# Shaping a nanobody against a DUF4926 protein

## The sequences and the site

The target, a DUF4926 domain-containing protein from Chitinophagales (possibly one domain of it): MYLYYSLPNMIKALERVYLLEDLTGTAFVKGDVGTVVAVYPNQKGYEVEFFALDGTSLGVETVLAHQVQSANGIKKVLHIDIAA

The starting binder, a nanobody of 119 residues: QVQLVESGGGLVQAGGSLRLSCGASGTTQPFDYMGWYRQASGKQRELVASILIDGVTNYADSVKGRFTISRDNAKNTVYLQMNSLKPEDTAVYYCKATNLTDDYVTTYWGQGTQVTVSS

A model of the two together, with the target as the first chain:
Amino acid sequence: MYLYYSLPNMIKALERVYLLEDLTGTAFVKGDVGTVVAVYPNQKGYEVEFFALDGTSLGVETVLAHQVQSANGIKKVLHIDIAA
Amino acid sequence: QVQLVESGGGLVQAGGSLRLSCGASGTTQPFDYMGWYRQASGKQRELVASILIDGVTNYADSVKGRFTISRDNAKNTVYLQMNSLKPEDTAVYYCKATNLTDDYVTTYWGQGTQVTVSS
Repeated sequence: MYLYYSLPNMIKALERVYLLEDLTGTAFVKGDVGTVVAVYPNQKGYEVEFFALDGTSLGVETVLAHQVQSANGIKKVLHIDIAA
Repeated sequence: QVQLVESGGGLVQAGGSLRLSCGASGTTQPFDYMGWYRQASGKQRELVASILIDGVTNYADSVKGRFTISRDNAKNTVYLQMNSLKPEDTAVYYCKATNLTDDYVTTYWGQGTQVTVSS
């Protein structure tokens, strides 16, 4: 049985994700990108670490599964600000 | 009322070891997630190690091979064995415990225990 067929959002540790909505009570908003540092049982949620452009950690927040989506499939579609 | 209490901190020479404990009171059910975080003076709190209810662990790169997290679900307690301590491990160490439902997150923090590593 393939796990990604039984779960709509198959996100793994160290995977890059982005917020689908603002995280109430934090400085993080829809579209912010972070790295998964823990995956909760049954894929109910994640611990996500957010970083400034210089690599400085901005903190770790707990998110529910519906609040994030994997950035791996989007990284080729997203604009890359490096050339600007 | 759920309360997390850290213990086991103190002053230790570089190369030494400490074992931190974090016990939970006010609940008998084990948490989905327990973790150790640390905050050095003037820095943001960072993840050190975490352990899920099923025993899956994660470690910050800076502590891999030196620190070991474990938990006792019957005692609702998480431990951090810290070996080969370095001065850069000096920080206040905090325990975090989290339960998730489909709809919300419930998070508890301890008050912290100081770890000081002298050279």

Numbering runs sequentially along each chain, not by an antibody scheme. The target site is mostly strand: Val37, Ala38, Val39, Gly45, Glu47, Val60, Thr62, Val63 and Leu64. Loops supply Tyr40, Pro41 and Lys44, and a helix supplies His66. All three binding loops of the nanobody, CDR1 to CDR3, touch the target, as does its framework.

Every structure and every effect on binding here is computed, not measured. Each mutant is built on the running best and compared with it.

## Ser50Pro, Asp102Glu and Asp103Asn

Binder Ser50, in CDR2, grazes target Ala38. In CDR3, Asp102 brushes target Lys44, Leu64 and His66, and Asp103 brushes Leu64. This mutant shows about the same predicted binding, so the starting design stays. Pro50 rests against target Ala38, but binder Asn58 loses its hydrogen bond to the backbone of target Val37. Gain and loss may cancel.

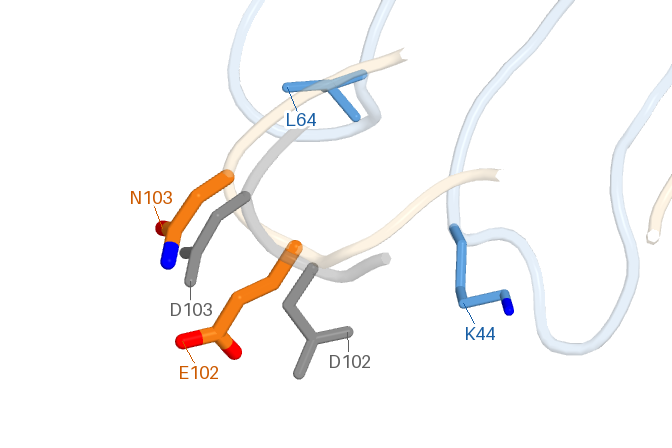
Asp102Glu and Asp103Asn near target Lys44 and Leu64, with old side chains gray, new ones orange and target residues blue. Here and below, any dashes link polar atoms that lie close in one sampled model; the discussion ignores those that don't recur across predictions.

## Pro30Ala, Asn58Ile and Asp103Glu

Binder Pro30, in CDR1, has no stable contact. Asn58, in CDR2, makes that backbone hydrogen bond to target Val37, and Asp103 grazes target Leu64. The mutant is predicted to perform better than the running best, and all three swaps carry forward.

Ile58 lies against target Val37, Ala38 and Glu47, while Ala30 and Glu103 add no contacts. Binder Asp32 gains a salt bridge to target Lys44, and binder Leu52 and Ile53 reach target Ala38 and Pro41. Binder Tyr37 and Lys96 lose their polar links to target Glu47. Covering a nonpolar patch with isoleucine plausibly helps, but no swap can take sole credit.

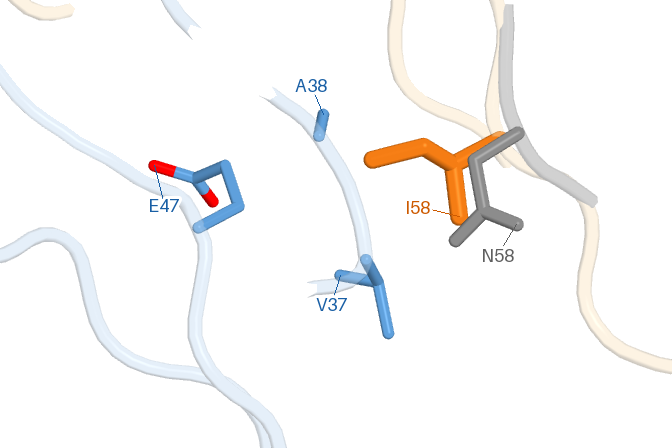
Asn58Ile by target Val37, Ala38 and Glu47, with the old binder laid onto the new pose.

## Tyr33Arg, Leu52Phe and Asp54Val

Binder Tyr33, in CDR1, leans on target Tyr40 and Glu47. In CDR2, Leu52 covers target Ala38 and Tyr40, and Asp54 touches target Pro41. With these swaps, the modelled binder plausibly binds far worse, and they are dropped. No reliable pose emerges, so there are no new contacts to read, and this mutant alone cannot assign blame.

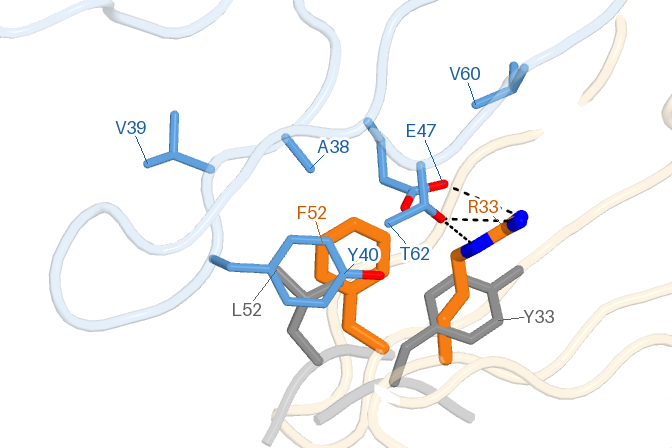
Leu52Phe and Tyr33Arg near target Ala38, Tyr40 and Glu47.

## Leu100Met

Binder Leu100, in CDR3, nestles among target Tyr40, Lys44, Thr62 and Leu64. By prediction, the mutant should bind less tightly than the running best, so leucine stays.

Met100 trades target Thr62 for Gly45, and its backbone hydrogen-bonds to Lys44. Binder Lys96 regains its salt bridge to target Glu47, but CDR2 loses contacts with target Pro41 and Glu47. Leucine's branched shape may seat the binder better than a long, flexible chain does.

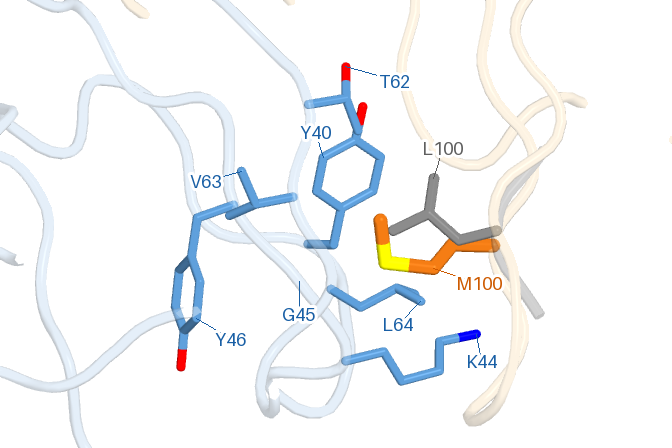
Leu100Met among target Tyr40, Lys44, Gly45, Thr62 and Leu64.

## Leu52Val, Asp54Asn and Tyr104Ser

Binder Leu52 spans target Ala38 and Tyr40, Asp54 meets target Pro41, and Tyr104, in CDR3, skims target Leu64. The predicted effect of these swaps is to weaken binding, and none is kept. Val52 reaches only target Tyr40, Asn54 merely grazes Val39, and Ser104 still skims Leu64. Binder Leu100 also loses target Leu64. Thinner packing is a likely cause, though the swaps cannot be separated.

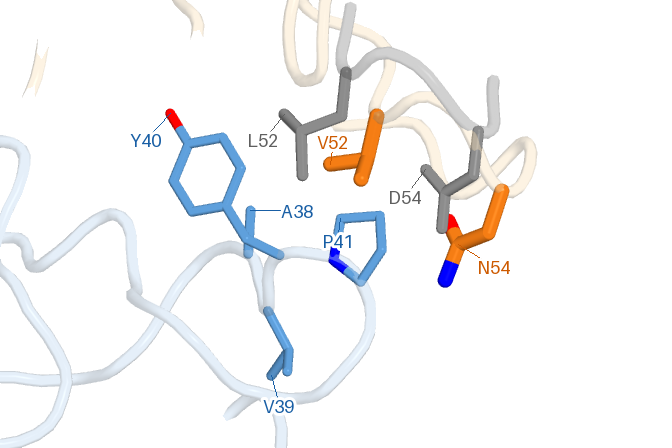
Leu52Val and Asp54Asn beside target Ala38, Val39, Tyr40 and Pro41.

## Asp54Val

Here binder Asp54, which rests on target Pro41, changes alone. The mutant shows greatly reduced predicted binding and is discarded. Val54 finds no lasting contact, and binder Leu52, Ile58 and Leu100 each lose a partner, despite new framework contacts. Aspartate may support the local shape of CDR2 in a way valine cannot. This swap could be enough to explain the earlier triple mutant containing it.

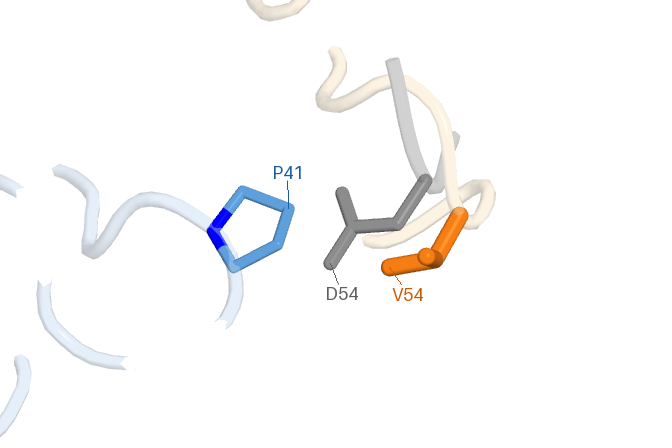
Asp54Val next to target Pro41.

## Tyr104Glu

Binder Tyr104 makes only glancing contact with target Leu64. The glutamate form is computed to perform better and becomes the running best. Glu104 is just as peripheral, and the one gain is binder framework Leu47 settling on target Val60. The contacts do not really explain the improvement.

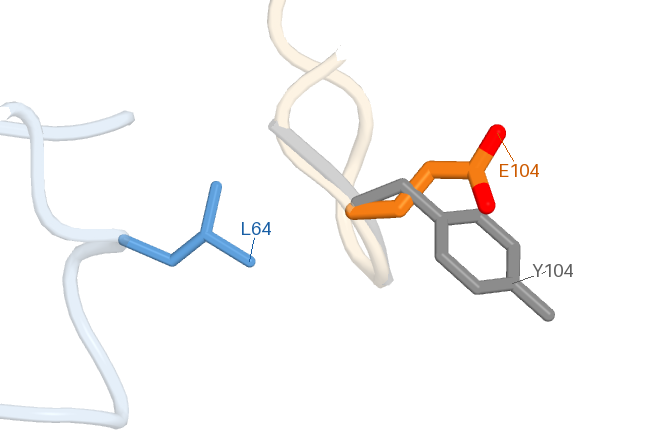
Tyr104Glu near target Leu64.

## Val105Gly

Binder Val105, in CDR3, sits on target Thr62 and Leu64. With glycine in place, the modelled binder plausibly binds much worse, so valine stays. No dependable pose is found. Glycine removes the side chain and loosens the backbone, which probably costs CDR3 an anchor on the target strand.

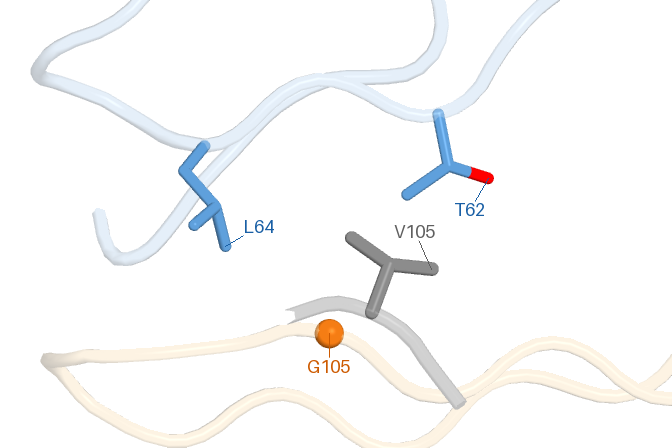
Val105Gly by target Thr62 and Leu64.

## Thr101Val

Binder Thr101, in CDR3, only brushes target Leu64. This mutant should, by prediction, bind far less tightly and is set aside. Val101 has no consistent contact, although binder Glu103 gains a hydrogen bond to target His66. The contacts leave the loss unexplained. Valine resembles threonine in shape but lacks its hydroxyl, which may help organize the loop.

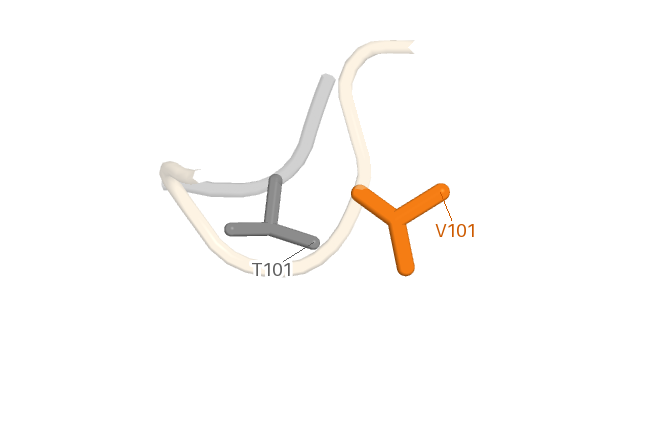
Thr101Val, with no target residue close enough to draw.

## Asp54Leu

Binder Asp54, in contact with target Pro41, now gives way to a larger hydrophobic residue. The computed effect is to weaken binding severely, and aspartate remains. The pose moves, Leu54 has no stable partner, and binder Ile53 and Ile58 lose target Pro41 and Glu47, respectively. As with valine, the inference is that this position needs aspartate's polar character, even beside a nonpolar proline.

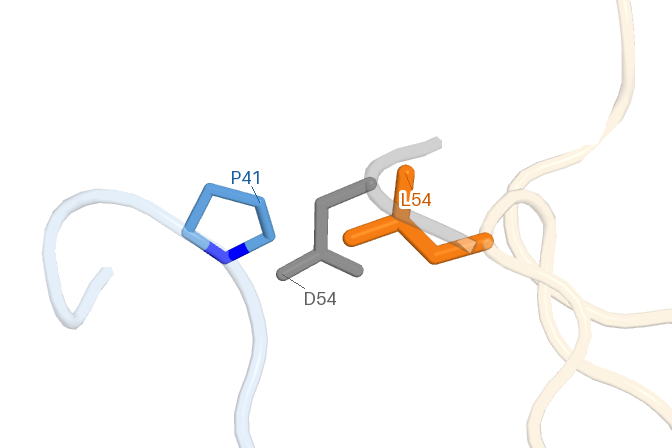
Asp54Leu next to target Pro41.

## Leu52Ala, Leu100Ile and Glu103Asp

Binder Leu52 covers target Ala38 and Tyr40, and Leu100 contacts target Tyr40, Lys44, Thr62 and Leu64. Binder Glu103 grazes target Leu64. The mutant shows sharply reduced predicted binding and is not kept. It yields no trustworthy pose. Shortening one leucine and moving the other's branch point may disturb two packing sites at once, but the individual effects are unknown.

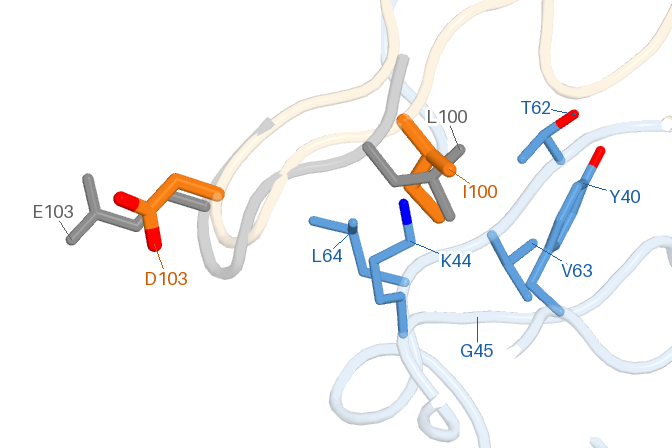
Leu100Ile and Glu103Asp near target Tyr40, Lys44, Thr62 and Leu64.

## Ile53Phe

Binder Ile53, in CDR2, touches target Pro41. The phenylalanine form is predicted to perform on a par with the running best, which stays unchanged. Phe53 spreads across target Ala38 through Pro41, and the binder shifts. Binder Tyr37 gains a backbone hydrogen bond from target Val60, but binder Asp32 loses its salt bridge and Tyr33 leaves target Tyr40. The ring seems to exchange one set of contacts for another.

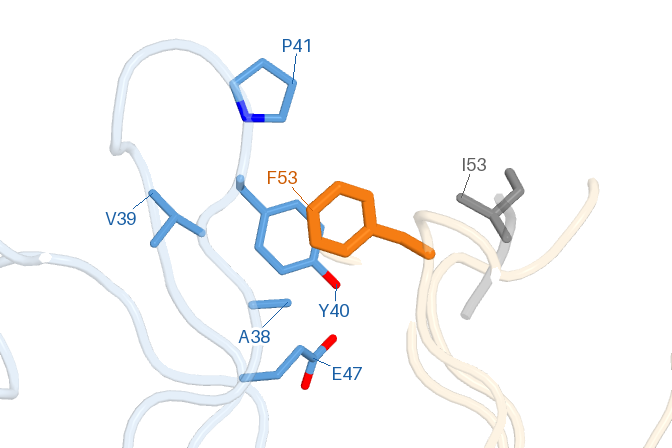
Ile53Phe by target Ala38, Val39, Tyr40 and Pro41, with the old binder laid onto the new pose.

## Val105Leu

Binder Val105, lying on target Thr62 and Leu64, grows by one carbon. With leucine there, the modelled binder plausibly binds far worse, and the swap is dropped.

Leu105 keeps both partners, but the pose changes. Binder Tyr37 and Lys96 recover their links to target Glu47, while binder Asp32, Leu52 and Ile53 lose target Lys44, Ala38 and Pro41. Together with the glycine result, this suggests a closely fitted position where valine's size and shape matter.

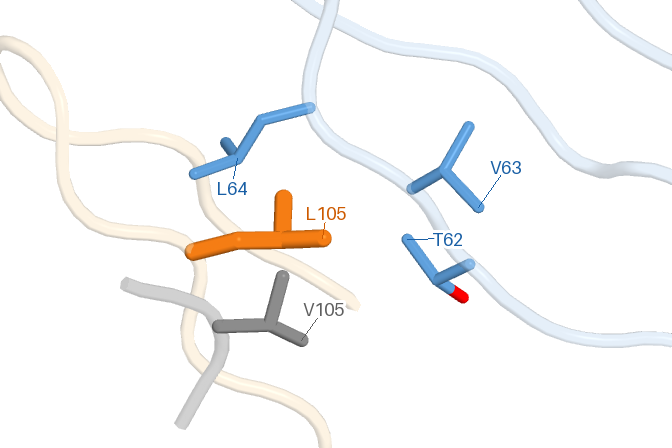
Val105Leu against target Thr62, Val63 and Leu64.

## Tyr33Ser

Binder Tyr33 rests against target Tyr40 and Glu47. The serine mutant is expected to bind more tightly and becomes the running best. Ser33 gives up target Glu47 but stays against Tyr40 and adds a hydrogen bond to it. A short polar side chain probably meets that tyrosine more comfortably than a bulky one does.

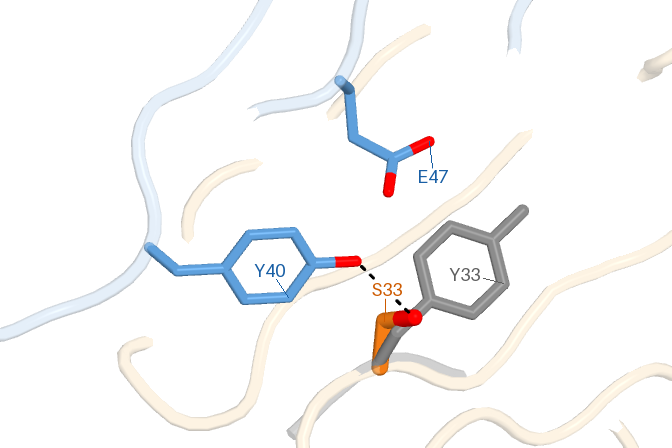
Tyr33Ser beside target Tyr40 and Glu47.

## Asp102Glu

In the running best, the backbone of binder Asp102 hydrogen-bonds to target His66. The predicted effect of glutamate is to leave binding about as it is, so aspartate is retained. Glu102 makes the same bond. Because that bond uses the backbone, side-chain length probably matters little.

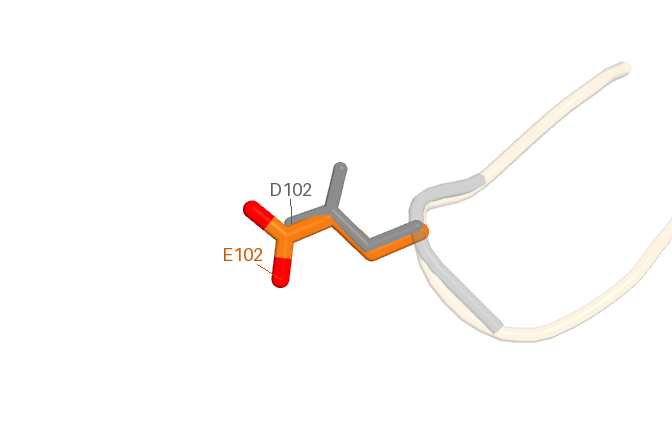
Asp102Glu, with no target residue near enough to be shown.

## Asp32Glu

Binder Asp32, in CDR1, lies against target Tyr40 and forms a salt bridge with Lys44. The mutant shows reduced predicted binding and is not carried forward. Glu32 keeps both interactions and also presses on target Lys44, so lost contacts are not the explanation. The longer chain may pay more to hold still in the same salt bridge.

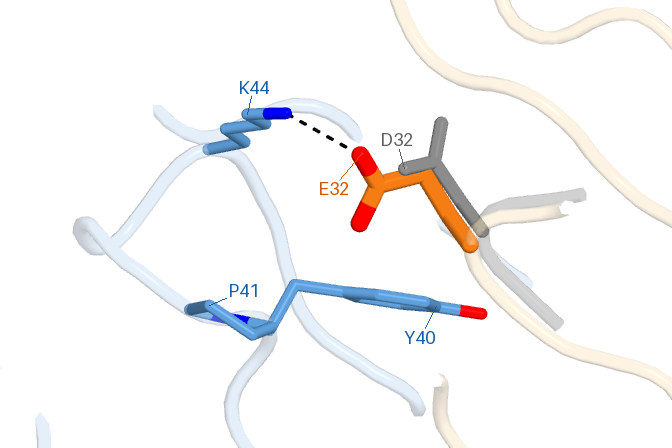
Asp32Glu near target Tyr40, Pro41 and Lys44.

## The resulting design

The overall best carries Pro30Ala, Tyr33Ser, Asn58Ile, Asp103Glu and Tyr104Glu. It is predicted to bind far better than the start, with a confidently modelled interface.

Its sequence: QVQLVESGGGLVQAGGSLRLSCGASGTTQAFDSMGWYRQASGKQRELVASILIDGVTIYADSVKGRFTISRDNAKNTVYLQMNSLKPEDTAVYYCKATNLTDEEVTTYWGQGTQVTVSS

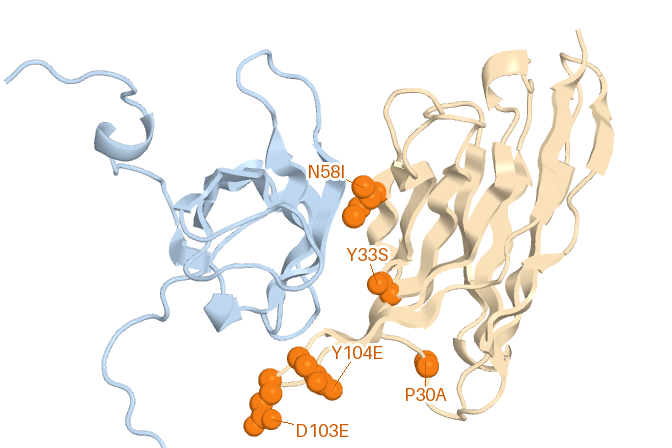
The whole final complex, target pale blue and binder pale orange, with side chains that differ from the start as orange spheres.

## What this target wants from a binder

The predictions favor closely fitted aliphatic side chains at the center of the interface. Binder Leu100 lies among target Tyr40, Lys44, Thr62 and Leu64, and binder Val105 covers the last two. In CDR2, Leu52, Ile53 and Ile58 cover target Val37, Ala38, Tyr40 and Pro41, though the support for Leu52 and Ile58 comes only from combined swaps. Framework Leu47 adds a contact with target Val60.

Around these, the predictions favor short polar residues on the binder: Ser33 to hydrogen-bond with target Tyr40, Asp32 to pair with Lys44, and Asp54 beside Pro41. At the edge, binder position 104 does better with glutamate than tyrosine, and 102 accepts either acid.

They disfavor hydrophobic replacements for binder Asp54 or Thr101, resizing Val105, and lengthening Asp32 or Leu100. Restoring the salt bridge from binder Lys96 to target Glu47 is no goal in itself, since it returns in several mutants predicted to bind worse.